# Minibinder mutations at a helix and loop site of a YkgJ family protein

A loop histidine stands out in the binding site of this target, a YkgJ family cysteine cluster protein from Acidobacteriota. The starting design, a 72-residue minibinder, gathers side chains around it, while its second helix also runs across a neighbouring patch of hydrophobic and charged residues. All structures and outcomes described here are computed, and none comes from a binding experiment.

Target sequence: MITDLVQIKLLGEKKRDENQRFRKHMKARHHSDRILRRIGEEVEAQIDCLQCANCCRVATAKLNERDVERLAKHLRIKPARFLADFTEKSEEEGLILKRDRKTGCVFLHGNECTVYDARPESCQKFPHIVRGNGSIASRMWEFVDRACYCPIVYNSLEAFKDELKFQR

Starting binder sequence: QQQLSSDSPEFAEMLARMRAITADYERRAGAGDADALVDYRVAMLKLFAEYKPFFFHDAAYHDLYRAFMRSQ

In silico complex, binder last:
Amino acid sequence: MITDLVQIKLLGEKKRDENQRFRKHMKARHHSDRILRRIGEEVEAQIDCLQCANCCRVATAKLNERDVERLAKHLRIKPARFLADFTEKSEEEGLILKRDRKTGCVFLHGNECTVYDARPESCQKFPHIVRGNGSIASRMWEFVDRACYCPIVYNSLEAFKDELKFQR
Amino acid sequence: QQQLSSDSPEFAEMLARMRAITADYERRAGAGDADALVDYRVAMLKLFAEYKPFFFHDAAYHDLYRAFMRSQ
């Protein structure tokens, strides 16, 4: 289990080609999505996201209408003010929390999400291995990138390779 | 974007703007303005967001933000 974020970045980037080959390996063979999700659960249980916060630095936080209402209530402001001041539109993701390229999500301060108890659904389900829609194989394109910054994804992919007897 | 510290003129500017936001709140709340508190919260959150790229690594900045959030 590797949890150091400098090592995760280095290993994930180094293994991009390997992980793309693994994505193709998964598509070409039968496997149990339920078994892979259980492996993902076991990896996730060993990693404390409250202490990590790296997705807050590097990823977008997609919002739905209920997320806006929950966050506005948490901050004790009206939803219209929340939308005006703390959200932006992403070409690829739609409505997201405002973020800065270098410092991440507007609510990330230091290494802490200061609205953690009211997190968007997408943040609650991140990295979406266990809680994602569709098969893990169909979503592997997301996980190749996420393995470069999320310890849960990196270690889950390594465990999936062992389970599926992938030749590295 | 250059990382700055709590002894920079930019930090002093942020503190001055925080005081101005607080003074506006106190004046409006004293006058019975029902929107004063919500406007204060929004103005403070926006101020912190504006300065975050400059002070992201500065402990005094994050201590101020945490103190504000706890007071809400």

Each candidate is made from the best design so far, called the parent, and compared with it. Mutations always refer to the binder and are carried forward only where stated.

(1) H62L replaces a histidine in helix 3 that rests against target His109. The mutation is expected to make little difference, and the starting design remains the parent. The leucine cannot be placed reliably, so the contacts do not explain why it is tolerated.

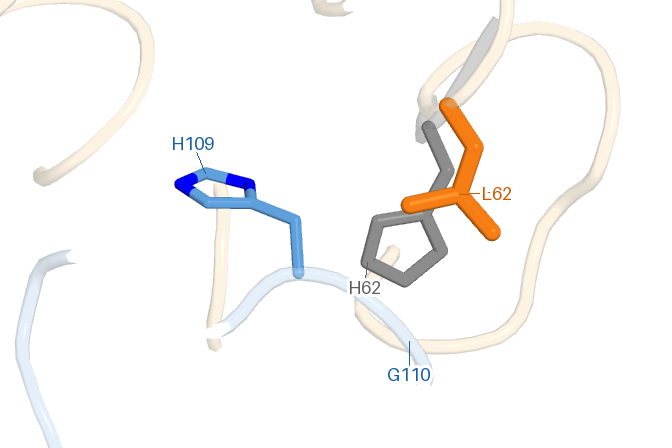
H62L beside target His109 and Gly110, with the old side chain in gray, the new one in orange and target residues in blue. In every panel, a dashed line is a polar contact in that particular model; a bond that most other predictions lack is treated as absent in the text.

(2) L45M/Y61A changes a helix 2 leucine that touches target Leu75 and Phe86, and a helix 3 tyrosine that touches target His109. Together they are expected to hurt. No dependable binding geometry emerges. Removing the ring or loosening the hydrophobic fit could each be responsible.

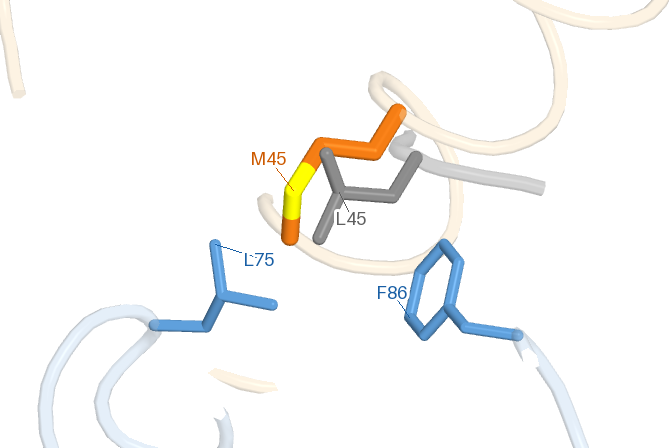
L45M with target Leu75 and Phe86.

(3) K52S alters a helix 2 lysine that hydrogen bonds to the target backbone at Cys105 and Leu108 and lies against His109. This candidate is expected to hurt binding. Its contacts are uncertain, but serine is probably too short to reach the backbone carbonyls available to lysine's amino group.

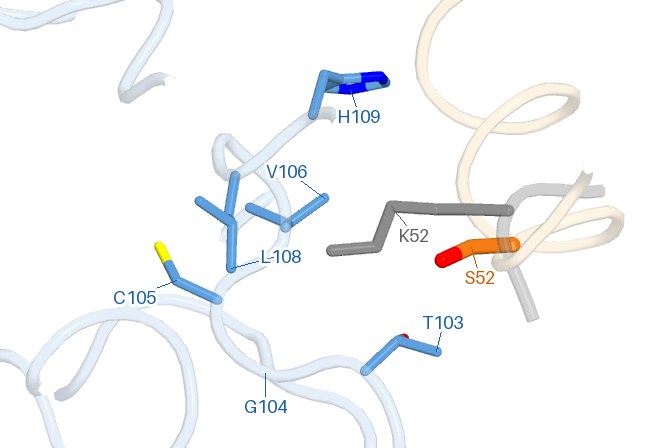
K52S overlaid on the parent's pose, near target Cys105, Leu108 and His109.

(4) V42Y/F56D replaces a helix 2 valine next to target Ile77 and Arg81, and a loop phenylalanine next to target Thr103 and Leu108. The pair is expected to help and is carried forward. Tyr42 lies against target Arg81 and Asp85 and hydrogen bonds to the latter, while Asp56 touches target Thr103 and bonds to the backbone of Gly110. Elsewhere, binder Ala49 meets target Phe86, and binder Lys52 gains hydrogen bonds to target Thr103. Both new side chains plausibly suit their partly polar surroundings, although neither can be credited alone.

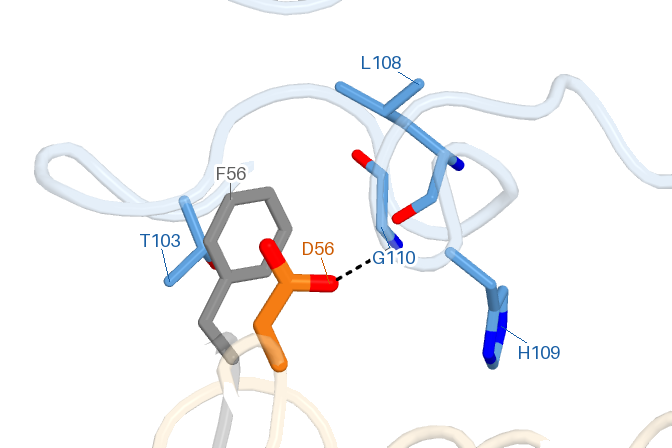
F56D with target Thr103, Leu108, His109 and Gly110.

(5) Y42E exchanges the new tyrosine, which contacts target Arg81 and Asp85, for glutamate. It is expected to hurt greatly, and the model cannot settle on a bound arrangement. Although glutamate might pair with Arg81, it probably suffers from bringing a negative charge near Asp85 and from giving up the ring's packing surface.

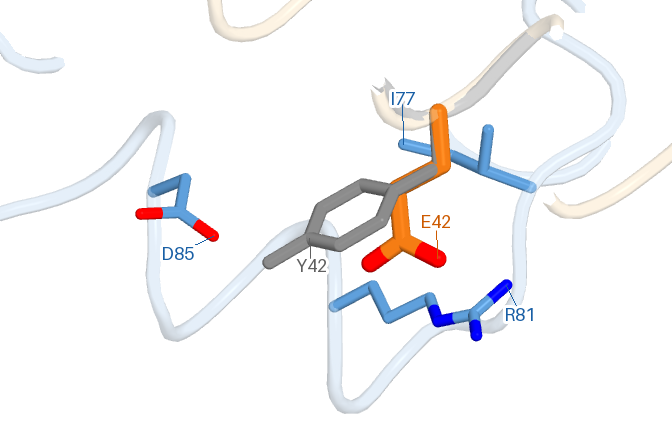
Y42E overlaid on the parent's pose, near target Ile77, Arg81 and Asp85.

(6) L37D/Y65F changes a helix 2 leucine with no persistent target contact, and a helix 3 tyrosine that touches target His109 and hydrogen bonds to Thr114. This candidate is expected to help and becomes the parent. Asp37 stays out of the interface, and Phe65 keeps the packing against both target residues without the hydroxyl bond. Hydrogen bonds form from binder Arg41 to the target Arg76 backbone, and from binder His62 and Arg66 to target His109. Binder Lys52 loses its bond to the target Thr103 side chain, and binder Asp56 its bond to target Gly110. Helix 3 may sit better against the loop, but the two mutations' shares are unresolved.

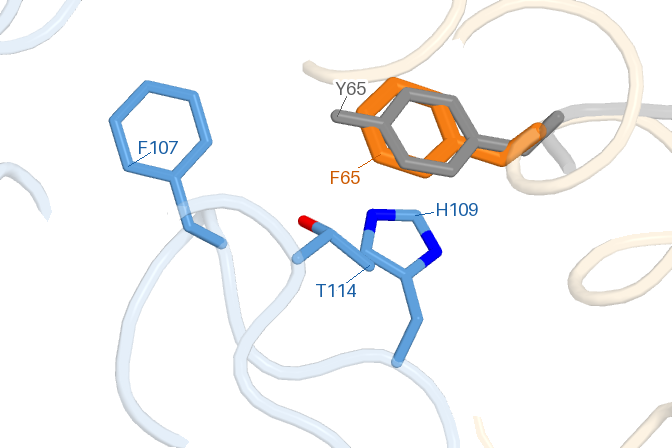
Y65F with target Phe107, His109 and Thr114.

(7) H62N/F65T replaces two rings in helix 3: His62 bonds to target His109 and touches Gly110, while Phe65 lies against target His109 and Thr114. The change is expected to hurt severely. No reliable contacts can be assigned, but two smaller polar side chains would plausibly leave the target histidine poorly enclosed.

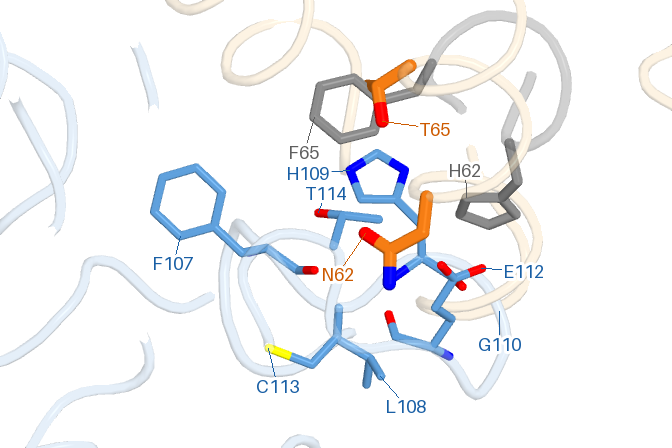
H62N/F65T overlaid on the parent's pose, near target His109, Gly110 and Thr114.

(8) Y42V/F65Y restores two starting residues. In the parent, Tyr42 contacts target Arg81, Asp85 and Phe86, and Phe65 contacts target His109 and Thr114. Reverting both is expected to hurt. Val42 touches target Ile77, Arg81 and Asp85 but offers no hydrogen bond, and Tyr65 packs as before without recovering its bond to Thr114. Target Phe86 loses contact with binder positions 42 and 49, which may account for part of the cost.

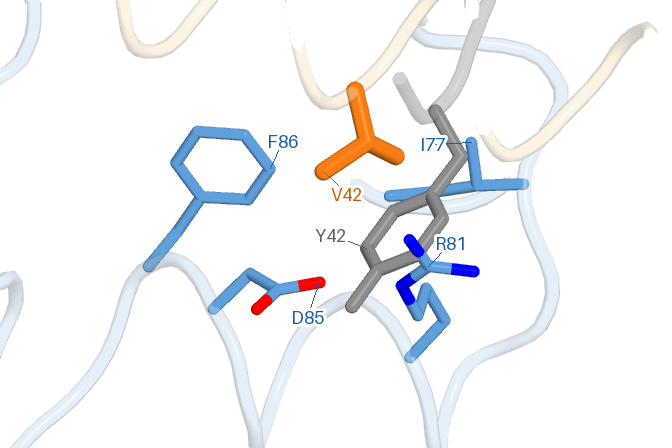
Y42V with target Ile77, Arg81, Asp85 and Phe86.

(9) K52H/R66M changes two basic residues. Lys52 hydrogen bonds to the target backbone at Thr103, Cys105 and Leu108, while Arg66 in helix 3 bonds to the backbone of target His109 and forms a salt bridge with Glu112. The combination is expected to hurt badly and leaves the binder's placement uncertain. Histidine lacks lysine's reach and methionine cannot form a salt bridge, so both polar attachments are probably weakened.

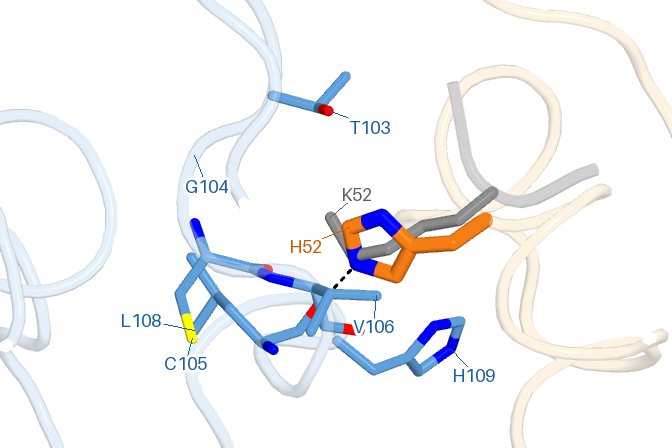
K52H with the target loop, including Thr103, Cys105 and Leu108.

(10) H62L/R66E replaces the histidine and arginine that hydrogen bond to target His109, the arginine also pairing with target Glu112. These mutations are expected to hurt substantially, and no trustworthy pose is obtained. Repulsion between Glu66 and target Glu112 is a likely contributor. H62L was neutral in candidate 1, but His62 had no hydrogen bond to lose in that parent, so it may share the cost here.

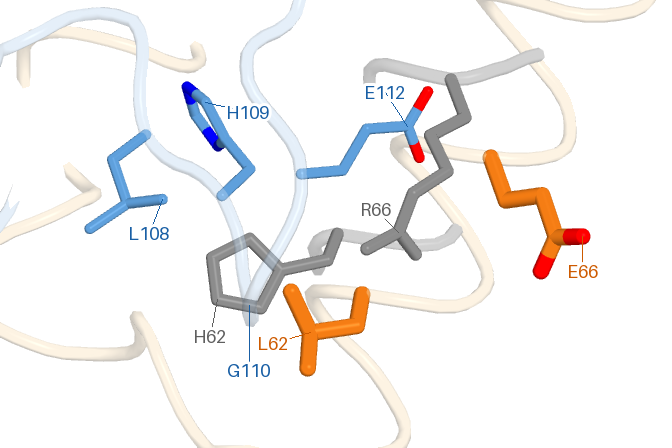
H62L/R66E with target Leu108, His109, Gly110 and Glu112.

(11) R70D reverses the charge of a helix 3 residue that has no lasting contact with the target. It is expected to hurt. Asp70 also makes no steady contact, but binder Arg66 loses its bond to the target His109 backbone. An acid one helical turn away may draw that arginine from its partner.

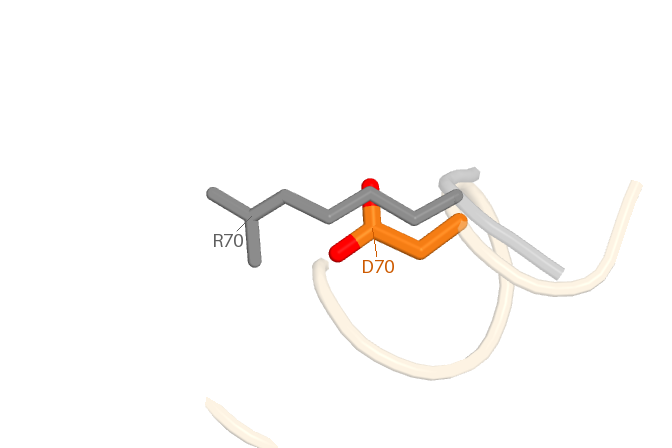
R70D, with no target residue close enough to be drawn.

(12) Y61R puts arginine in place of the helix 3 tyrosine that leans on target His109. This single mutation is expected to hurt greatly. The new side chain's contacts cannot be established. A flexible, charged chain is probably a poor substitute for a flat ring here, and a need for that ring would also fit candidate 2.

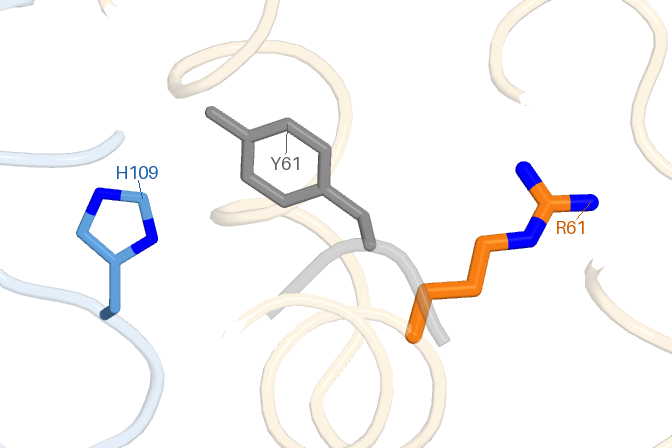
Y61R overlaid on the parent's pose, near target His109.

(13) Y42V/A49H changes two helix 2 residues that touch target Phe86, with Tyr42 also contacting target Arg81 and Asp85. The expected effect is roughly neutral, and the parent is retained. Val42 still touches Arg81 and Asp85, His49 reaches target Val106, and binder Leu45 loses contact with target Leu75 and Ile77. Either the histidine compensates for the missing tyrosine, or the tyrosine matters less than its contacts suggest.

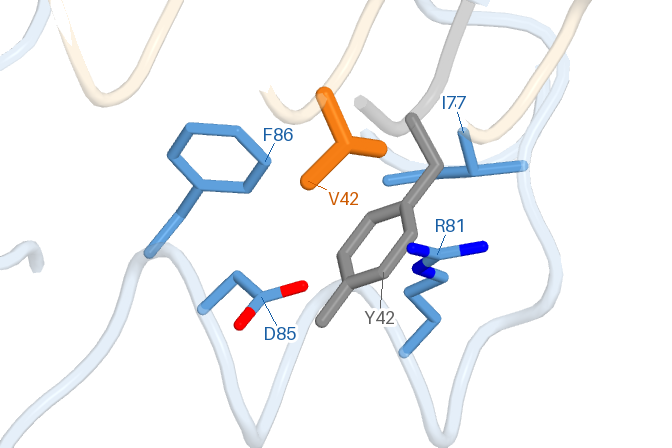
Y42V beside target Ile77, Arg81, Asp85 and Phe86.

(14) R41Q/A49G alters the alanine beside target Phe86 and a helix 2 arginine that lies against target Arg76, bonding to its backbone despite their like charges. The pair is expected to hurt considerably. With no secure pose, the cause is unclear. Any relief of repulsion may be outweighed by lost arginine contacts, or by glycine removing a packing methyl group and destabilizing the helix.

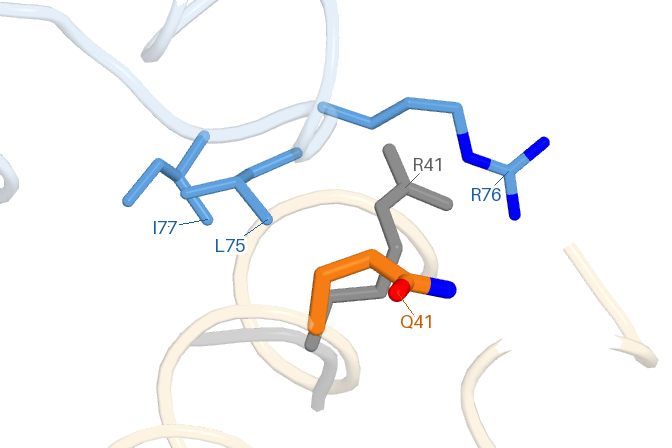
R41Q with target Leu75, Arg76 and Ile77.

(15) V38E replaces a helix 2 valine that only grazes target Arg76, Ile77 and Arg81. The mutation is expected to help greatly and is carried forward. Glu38 forms salt bridges with target Lys78 and Arg81, hydrogen bonds to the Lys78 backbone and rests against Ile77, which binder Tyr42 now also touches. The longer, acidic side chain appears to supply both the reach and the charge that this basic patch favors.

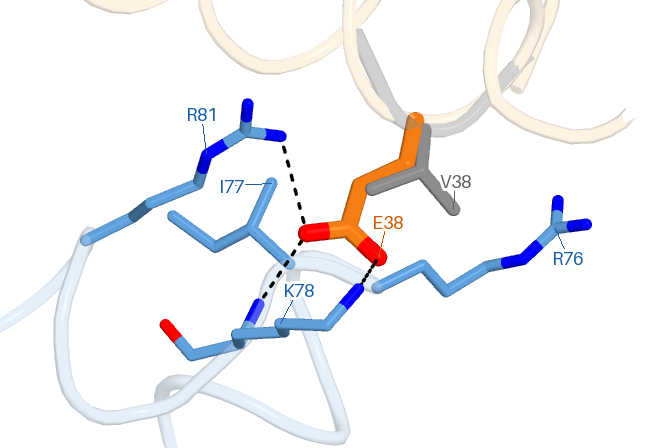
V38E with target Arg76, Ile77, Lys78 and Arg81.

(16) D56E/R66P changes the loop aspartate touching target Thr103 and the arginine that engages target His109 and Glu112. This candidate is expected to hurt. Glu56 keeps the Thr103 contact, whereas Pro66 touches His109 without the arginine's hydrogen bond or salt bridge. Binder His62 gains a backbone hydrogen bond to target His109, and binder Ala49 parts from target Phe86. Proline, which also tends to disrupt helices, is the likelier cause, although it is not tested alone.

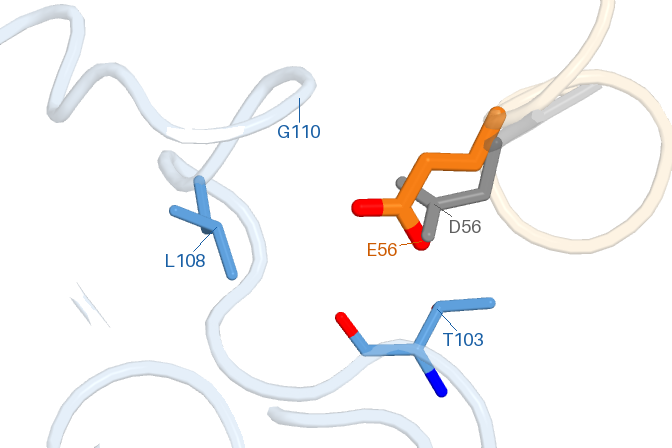
D56E with target Thr103, Leu108 and Gly110.

The best design overall is candidate 15, which carries L37D/V38E/V42Y/F56D/Y65F. It is predicted to be far better than the starting design, and its interface is modelled with confidence.

Final binder sequence: QQQLSSDSPEFAEMLARMRAITADYERRAGAGDADADEDYRYAMLKLFAEYKPFFDHDAAYHDLFRAFMRSQ

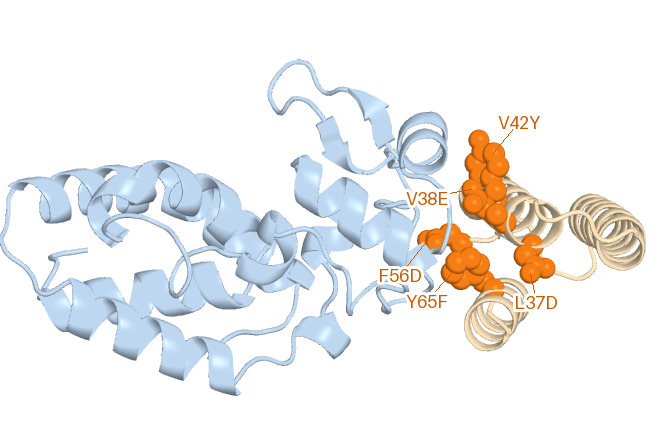
The final complex, with the target in pale blue, the binder in pale orange and side chains that differ from the start as orange spheres.

Against this target, the predictions most clearly favor an acidic residue at binder position 38, where glutamate pairs with target Lys78 and Arg81 alongside binder Asp39. Further along helix 2, binder Tyr42, Leu45 and Ala49 cover the patch formed by target Leu75, Ile77 and Phe86. Position 42 suits an uncharged packing residue: tyrosine adds a bond to target Asp85, while valine is tolerated together with His49. Position 52 favors lysine, whose long side chain reaches the target loop's backbone. Around target His109, the favored binder residues are rings at Tyr61, His62 and Phe65, with Arg66 reaching target Glu112. Support for keeping binder Arg41, Leu45, His62, Phe65 and Arg66 comes from paired mutations and is less direct.

The predictions disfavor an acid at position 42, shortening Lys52, removing the rings around the target histidine and, probably, placing an acid at 66 or glycine or proline within the contacting helices. They also disfavor aspartate at 70, showing that a residue can matter without touching the target.